# Designing an antibody Fv against a phage tail assembly protein

The site on this phage tail assembly protein from Cyanobacteriota spans strand, helix and loop, and mixes nonpolar side chains with charges and backbone polar groups. An antibody must fit that uneven surface while compensating for any polar group it takes out of water.

Target: MDDSMGFAFVLPKGLVDEGGKVHREGVMRFATAKDEIIGDRHPNVFDYPDYRALVMLSRTIEQLGTLPSVTPEALENLFLVDLDYLLDLYNSINPAEAELVMLGE

Starting Fv: VH: EVQLVQSGAEVKKPGESLKISCKGSGYNFLNSRLHWVRQAPGQRLEWMGSIVVGPGNPAYNQKFKDRFVFSLDTSVSTAYLQISSLKAEDTAVYYCARDYALYFDYWGQGTTVTVSS VL: DIQMTQSPSSVSASVGDRVTITCSASQGIYNYLNWYQQKPGKAPKLLIYHVDDLQSGVPSRFSGSGSGTDFTLTISSLQPEDFATYYCQYNYFKSVTFGGGTKLEIK

Modelled complex:
Amino acid sequence: MDDSMGFAFVLPKGLVDEGGKVHREGVMRFATAKDEIIGDRHPNVFDYPDYRALVMLSRTIEQLGTLPSVTPEALENLFLVDLDYLLDLYNSINPAEAELVMLGE
Amino acid sequence: EVQLVQSGAEVKKPGESLKISCKGSGYNFLNSRLHWVRQAPGQRLEWMGSIVVGPGNPAYNQKFKDRFVFSLDTSVSTAYLQISSLKAEDTAVYYCARDYALYFDYWGQGTTVTVSS
Amino acid sequence: DIQMTQSPSSVSASVGDRVTITCSASQGIYNYLNWYQQKPGKAPKLLIYHVDDLQSGVPSRFSGSGSGTDFTLTISSLQPEDFATYYCQYNYFKSVTFGGGTKLEIK
Repeated sequence: MDDSMGFAFVLPKGLVDEGGKVHREGVMRFATAKDEIIGDRHPNVFDYPDYRALVMLSRTIEQLGTLPSVTPEALENLFLVDLDYLLDLYNSINPAEAELVMLGE
Repeated sequence: EVQLVQSGAEVKKPGESLKISCKGSGYNFLNSRLHWVRQAPGQRLEWMGSIVVGPGNPAYNQKFKDRFVFSLDTSVSTAYLQISSLKAEDTAVYYCARDYALYFDYWGQGTTVTVSS
Repeated sequence: DIQMTQSPSSVSASVGDRVTITCSASQGIYNYLNWYQQKPGKAPKLLIYHVDDLQSGVPSRFSGSGSGTDFTLTISSLQPEDFATYYCQYNYFKSVTFGGGTKLEIK
């Protein structure tokens, strides 16, 4: 076990990048007030409130496979089972009032 | 290296209370989820619940929502299981275990609790 | 709640035998299925996580398979040190269930 400052995870299916490589292992950190401020102000959130969840995940996932960076756009390609898993992880480590919800759940 | 070290065996009488400790070392305790598992003599493993160290949010198996309390002292990297109003049926070995990506990769050595008159 | 039904409850086998232990979930659980070995008087030890991923230091004679609701632990050539009780486990955050266990006895 490395001394990572976050919660390790393994995606059920994995994120497939443009080159066809599958990224499954990662690390998620706690969300901060700064993350919330940036998430609230992201341009896509005004028209698509559910996009806030992708922004918050992109900011709190410190590593996912060998992706050079974890962006909201990259996370748009998640399988739904992987998205649900990451939302459940996020919600399990952050305060209840910071819970992320998508797809009208 | 990751270790979970539990407090020693306890012999108690019905009605008393006890507090089992589980000290983690060799990893970032502050970013961890710990589980408590009970095993009565000769019986199966029984999940009691979990706690996330950061927010300190416990989740209990419904069977253990009464008399069992999970707590933390992050200053000494220690999780606690408190059992009140002990009954003879609480006689068991109690384990703590670290959750790593939805599997328990390290377990404490277990704390044997005997409740008898 | 997810129910985990493990079978057989016990099995006797000889050194060198192939042993198969099964675990069934009451509903689909994806790959959230793990296997543990417990020897008498000892804490459980992780063998396999996420259905078929072998934990570091576990001999390659252990393997896992399955999907959906039905999962299997296989020991390809039983060794004397494999005498133990084996547990499957469903684990998804706040929802954790162990199977009833399978006691493996060496003839």

All structures, and all gains, losses and neutral effects, are computational estimates rather than measurements. Numbering is sequential along each chain and follows no antibody scheme. Each trial is compared with the working design, the best one up to that point.

## Trial 1

The heavy-chain substitutions are Asn28Asp and Arg33Ile in CDR-H1 and Pro55Leu in CDR-H2. On the target, Asn28 hydrogen-bonds to the Ser4 backbone, Arg33 hydrogen-bonds to Ser92, and Pro55 rests on Phe30. The takeaway is that predicted binding improves, and all three are kept.

Leu55 covers target Phe30, Ile93 and Pro95, Ile33 meets target Phe7, and Asp28 makes only glancing contact. Light-chain Asp53 gains a salt bridge to target Arg24, while heavy-chain Asn31 loses a hydrogen bond. Greater nonpolar burial probably helps, though no substitution can be credited alone.

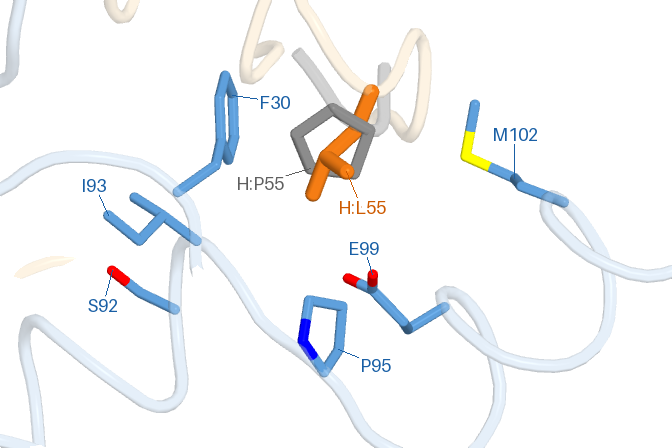
Heavy-chain Pro55Leu, old side chain gray and new orange, with target Phe30, Ile93 and Pro95 in blue. Each close-up shows one of several predicted models, with close polar atoms joined by dashes; the text follows the consensus of the predictions, so the two can differ.

## Trial 2

Heavy-chain Asn31Gly and Leu55Pro accompany light-chain Asn31Asp. Heavy-chain Asn31 lies against target Gly6 and Phe7, Leu55 covers the Phe30 patch, and light-chain Asn31 grazes target Pro12 and Arg24. With these substitutions, binding is expected to be severely compromised.

Gly31 keeps only faint contacts, Pro55 gives up target Ile93 and Pro95, and Asp31 stays peripheral. Lost heavy-chain packing is the likely cause.

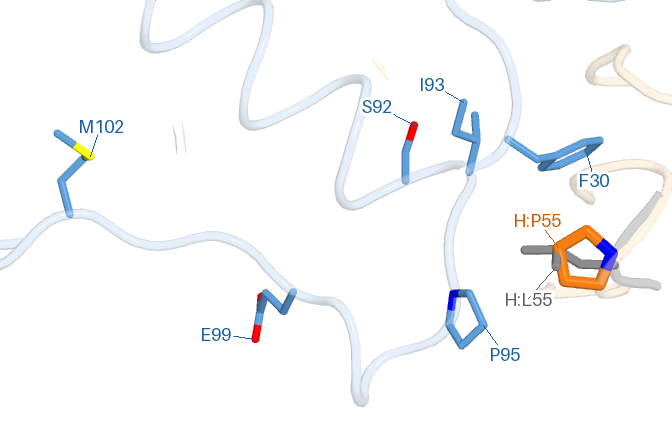
Heavy-chain Leu55Pro beside target Phe30, Ile93 and Pro95.

## Trial 3

Light-chain Tyr92Val replaces a CDR-L3 residue that lies against target Asp88 and hydrogen-bonds to it. The call on predicted binding is strongly unfavorable.

The variant cannot be placed reliably on the target. Valine lacks both the reach and the hydroxyl of tyrosine, which plausibly matters beside a carboxylate.

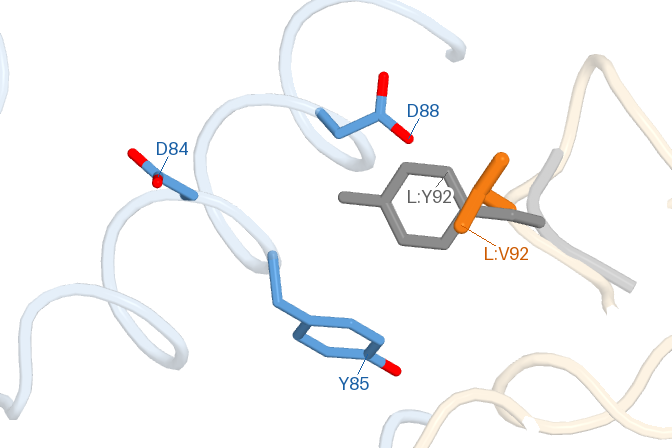
Light-chain Tyr92Val beside target Asp84, Tyr85 and Asp88.

## Trial 4

Heavy-chain Asn31Leu and Asn57Ile replace two amides, the first against target Gly6 and Phe7, the second skimming Pro95 and Ala98. When both are introduced, modelled binding holds about steady, and neither is kept.

Leu31 contacts target Met5, Gly6 and Phe30, Ile57 reaches target Leu103, and light-chain Lys94 pairs with target Glu99. Heavy-chain Val52 loses target Phe7 and Phe30, so gains and losses may cancel.

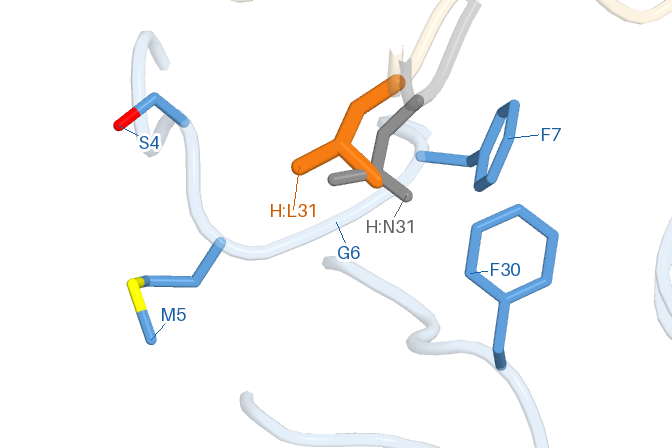
Heavy-chain Asn31Leu beside target Met5, Gly6, Phe7 and Phe30.

## Trial 5

Heavy-chain Asp28Gly removes a side chain that only brushes target Met5 and Gly6. Predicted binding is essentially unaffected, and Asp28 stays.

Gly28 sits loosely near target Asp3 and Ser4. Heavy-chain Arg98 gains a salt bridge to Asp3, while heavy-chain Val52 loses target Phe30. The Asp28 side chain seems to contribute little here.

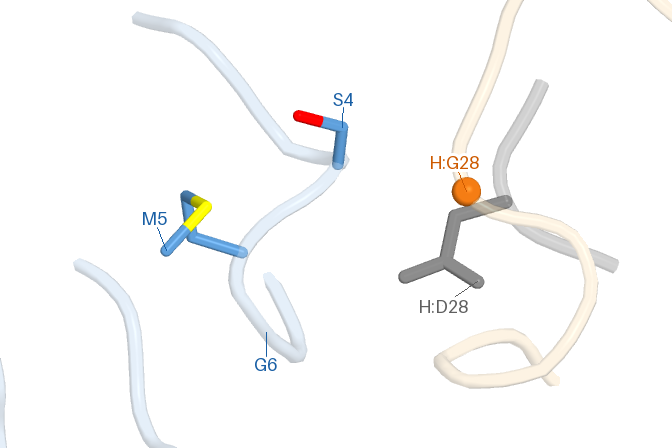
Heavy-chain Asp28Gly beside target Ser4, Met5 and Gly6.

## Trial 6

Heavy-chain Leu55Phe and Asn57Leu alter CDR-H2, where Leu55 covers target Phe30, Ile93 and Pro95 and Asn57 makes marginal contact. The upshot is that computed binding deteriorates.

Leu57 meets target Pro95 and Leu103, but Phe55 misses Ile93. A flat ring may fit this patch less well than branched leucine, although the two effects are not separated.

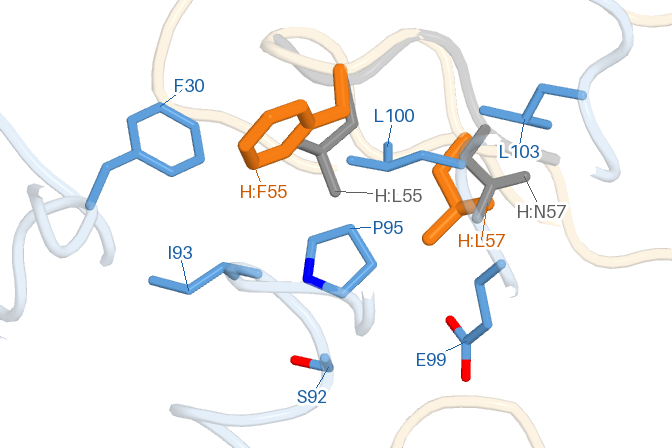
Heavy-chain Leu55Phe and Asn57Leu beside target Phe30, Ile93, Pro95 and Leu103.

## Trial 7

Heavy-chain Ser32Ala and Ile33Leu join light-chain Tyr32Trp. Ser32 grazes target Phe7, Ile33 presses against it, and Tyr32 rests on target Pro12. If these were made, binding would be badly compromised, according to the prediction.

No dependable model of the complex emerges, so contacts cannot explain the loss or assign it to one substitution.

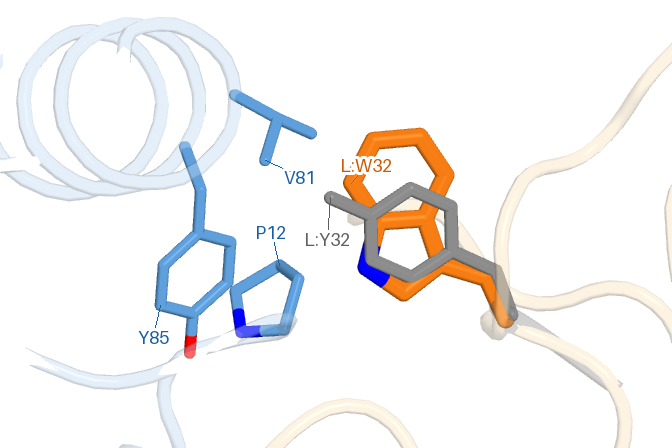
Light-chain Tyr32Trp, laid onto the earlier design's pose, beside target Pro12, Val81 and Tyr85.

## Trial 8

Heavy-chain Leu102Phe enlarges a CDR-H3 residue that sits against target Tyr85. The computed verdict is strongly unfavorable.

Phe102 still contacts Tyr85, which gains light-chain Tyr32 as a neighbor but loses light-chain Phe93. The larger side chain may disturb how the two chains share this ring.

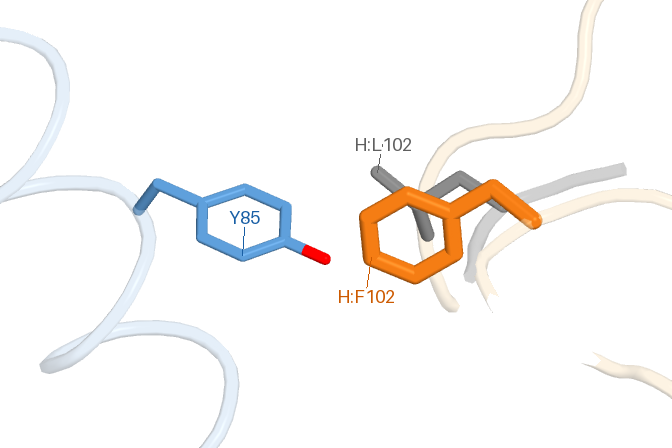
Heavy-chain Leu102Phe beside target Tyr85.

## Trial 9

Light-chain Tyr32Trp and Asn91Ser change a CDR-L1 residue on target Pro12 and a CDR-L3 residue with no lasting target contact. When they are introduced, predicted binding improves, and both join the working design.

Trp32 spans target Pro12 and Tyr85, Ser91 stays off the target, and light-chain His50 loses target Val10. The broader indole probably helps by bridging loop and helix. Its different fate in trial 7 could reflect the heavy-chain substitutions there, or a need for Ser91.

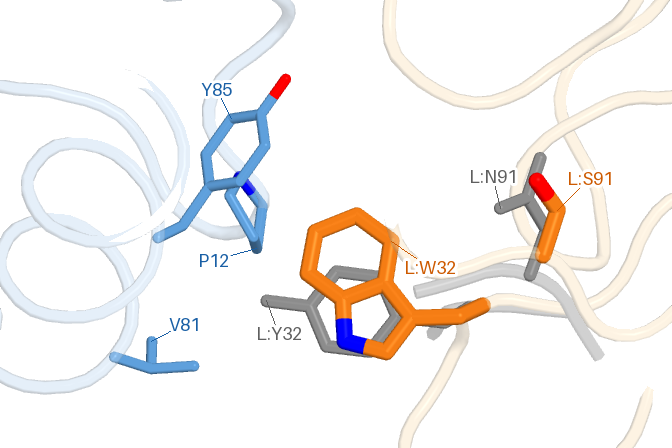
Light-chain Tyr32Trp and Asn91Ser with target Pro12, Val81 and Tyr85.

## Trial 10

Heavy-chain Tyr27His is paired with light-chain Tyr30Met. Tyr27 has no consistent target contact, whereas Tyr30 covers target Pro12 and Val81. Modelled binding suffers greatly.

Neither new residue engages the target, and heavy-chain Leu55 loses target Ile93. Removing the Tyr30 ring is the simplest explanation, though His27 could act indirectly.

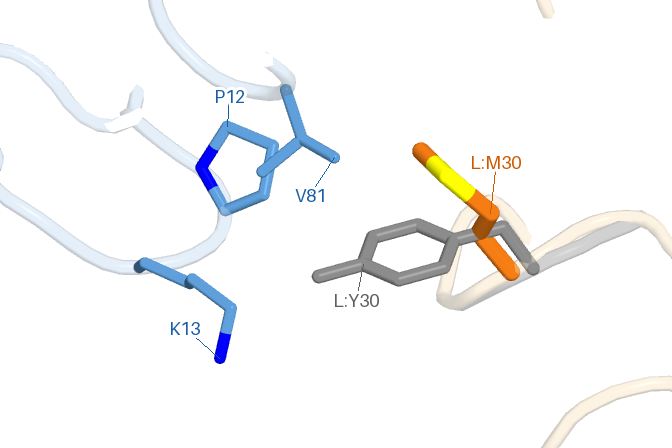
Light-chain Tyr30Met beside target Pro12, Lys13 and Val81.

## Trial 11

Heavy-chain Leu102Arg puts a charge in place of the leucine against target Tyr85. The takeaway is a sharp deterioration in predicted binding.

Arg102 still touches Tyr85, so the contacts do not explain it. Partly burying a charge may be costly, and with trial 8 this suggests a preference for a compact aliphatic side chain.

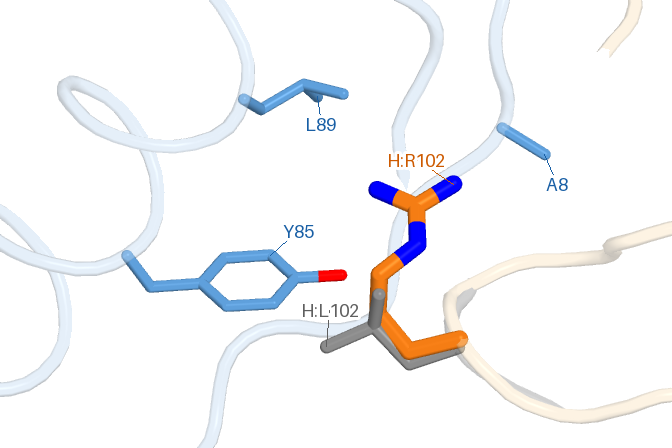
Heavy-chain Leu102Arg beside target Ala8, Tyr85 and Leu89.

## Trial 12

Heavy-chain Leu55Pro, now alone, replaces the leucine on target Phe30, Ile93 and Pro95. With this reversion, binding is expected to be much weaker.

Proline reaches only Phe30. This isolates position 55 and suggests that covering the whole hydrophobic patch also matters in trials 1 and 2.

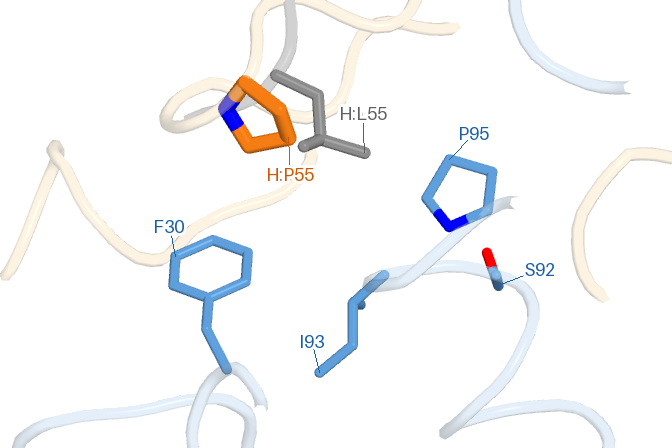
Heavy-chain Leu55Pro beside target Phe30, Ser92, Ile93 and Pro95.

## Trial 13

Heavy-chain Asp28Ala and Gly54Arg come together. In the current working design, Asp28 contacts target Met5 and hydrogen-bonds to the Gly6 backbone, while Gly54 skims target Phe30. The predicted effect is highly unfavorable.

Ala28 touches target Ser4 instead, and Arg54 lies against Phe30. The lost hydrogen bond may count, but glycine is tolerated at position 28 in trial 5, so bulk or charge at position 54 is also suspect.

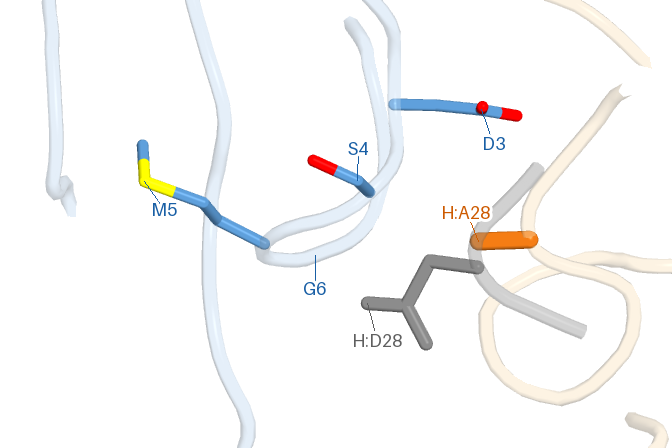
Heavy-chain Asp28Ala beside target Ser4, Met5 and Gly6.

## Trial 14

Heavy-chain Asp28Lys and Ile33Gly reverse the charge beside target Met5 and Gly6 and remove the side chain on target Phe7. When they are introduced, computed binding declines steeply.

Lys28 keeps Met5 but lacks the hydrogen bond, and Gly33 scarcely reaches Phe7. Uncovering that ring probably contributes, though its share is unknown.

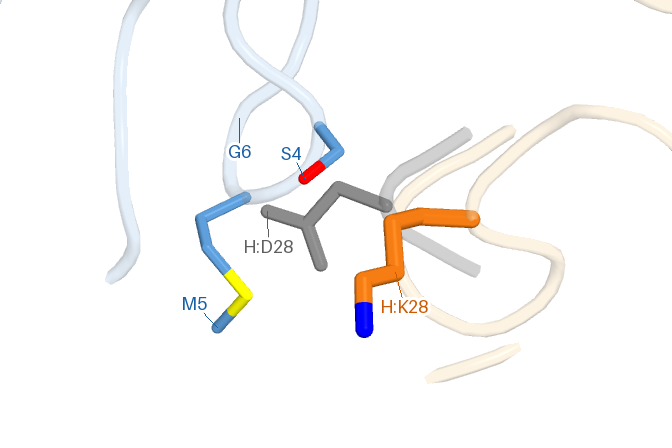
Heavy-chain Asp28Lys beside target Ser4, Met5 and Gly6.

## Trial 15

Heavy-chain Gly26Ile and Pro58Trp accompany light-chain Tyr30His. Gly26 has no stable target contact, Pro58 brushes target Leu103, and Tyr30 covers target Pro12 and Val81. For this set, predicted binding suffers.

The larger heavy-chain residues add no contact, and His30 lets go of the target. As in trial 10, losing the tyrosine is a likely but unisolated cause.

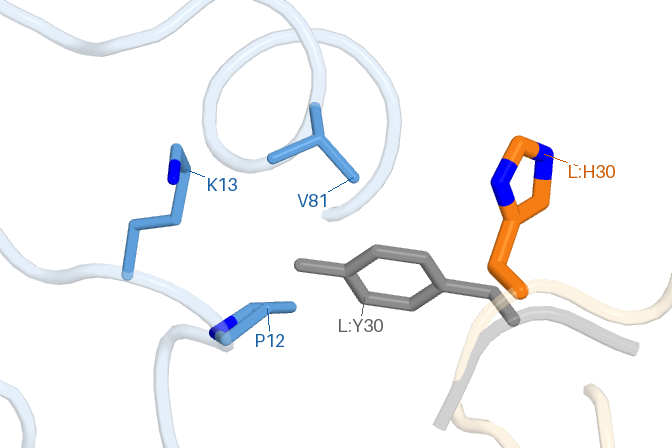
Light-chain Tyr30His beside target Pro12, Lys13 and Val81.

## Trial 16

Heavy-chain Tyr103Trp enlarges a CDR-H3 residue with no persistent target contact. The upshot is that modelled binding improves, and Trp103 is carried forward.

Trp103 settles against target Val10, and light-chain His50 regains its contact there. The indole appears to reach nonpolar surface that tyrosine misses.

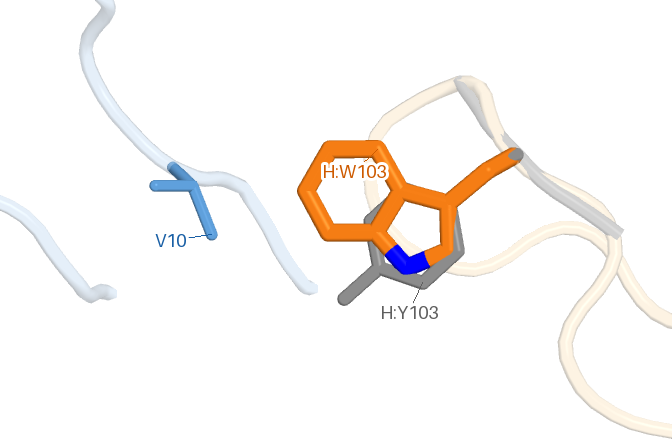
Heavy-chain Tyr103Trp beside target Val10.

## Trial 17

Heavy-chain Tyr100Phe and Tyr106Leu join light-chain Phe93Ala. Tyr100 rests on target Ala8, Tyr106 makes no regular contact, and Phe93 lies across target Tyr85, Asp88 and Leu89. If these were made, binding would be expected to fall sharply.

Phe100 retains Ala8 and Leu106 stays clear, but Ala93 merely grazes Asp88. Neighboring light-chain Tyr92 shifts to Tyr85 and loses its Asp88 hydrogen bond. A loosened hold on the helix is the probable cause.

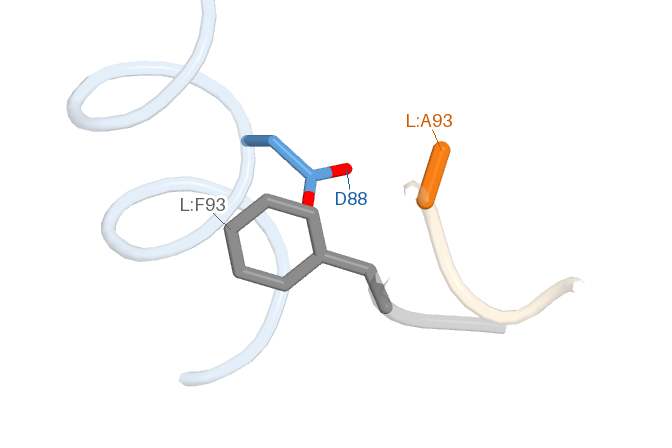
Light-chain Phe93Ala near target Asp88, with the old binder laid onto the new pose.

## Trial 18

Heavy-chain Gly54Leu and Arg98Asn accompany light-chain Phe93Tyr. Gly54 skims target Phe30, Arg98 has no lasting target contact, and Phe93 covers target Tyr85, Asp88 and Leu89. The call on predicted binding is strongly unfavorable.

The complex cannot be modelled with confidence, leaving the cause unresolved. Replacing Gly54 might strain its loop, a possibility shared with trial 13.

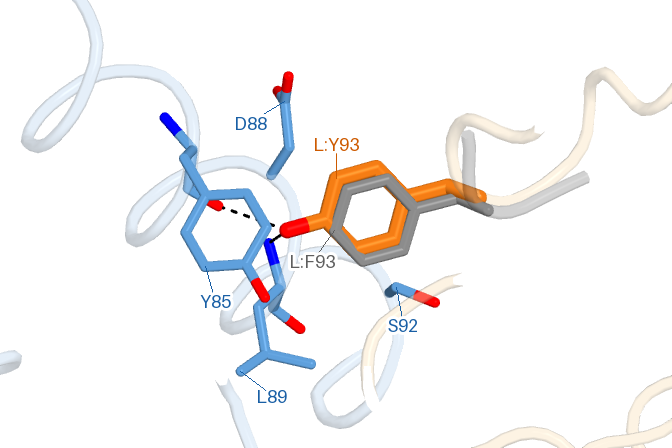
Light-chain Phe93Tyr beside target Tyr85, Asp88, Leu89 and Ser92.

## What this target wants from a binder

The best design is that of trial 16: VH: EVQLVQSGAEVKKPGESLKISCKGSGYDFLNSILHWVRQAPGQRLEWMGSIVVGLGNPAYNQKFKDRFVFSLDTSVSTAYLQISSLKAEDTAVYYCARDYALWFDYWGQGTTVTVSS VL: DIQMTQSPSSVSASVGDRVTITCSASQGIYNWLNWYQQKPGKAPKLLIYHVDDLQSGVPSRFSGSGSGTDFTLTISSLQPEDFATYYCQYSYFKSVTFGGGTKLEIK

It carries heavy-chain Asn28Asp, Arg33Ile, Pro55Leu and Tyr103Trp with light-chain Tyr32Trp and Asn91Ser. Its interface is confidently modelled, and its predicted binding is far better than that of the starting Fv.

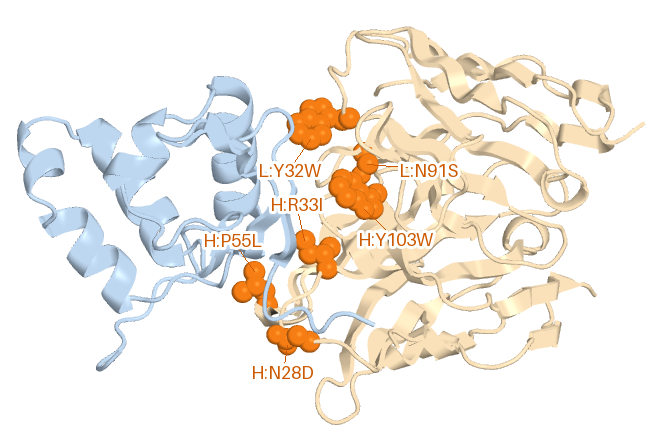
The final complex, target pale blue and binder pale orange, with side chains that differ from the start as orange spheres.

The predictions favor broad, well-fitted nonpolar coverage. On the heavy chain, single substitutions support leucine at 55 for target Phe30, Ile93 and Pro95, leucine at 102 for target Tyr85, and tryptophan at 103 for target Val10. Heavy-chain Ile33 on target Phe7 has support only from combined substitutions. Heavy-chain Ala101, never varied, makes a backbone hydrogen bond to target Ala8.

On the light chain, the predictions favor aromatics, most directly Tyr92 with its hydrogen bond to target Asp88. Combined substitutions point to Tyr30 and Trp32 around target Pro12, and to Phe93 across the target helix.

They argue against shrinking these contact residues, placing a ring or a positive charge at heavy-chain 102 and, less certainly, replacing heavy-chain Gly54. Added hydrophobic bulk appears to pay only where it reaches new target surface while preserving the main existing contacts.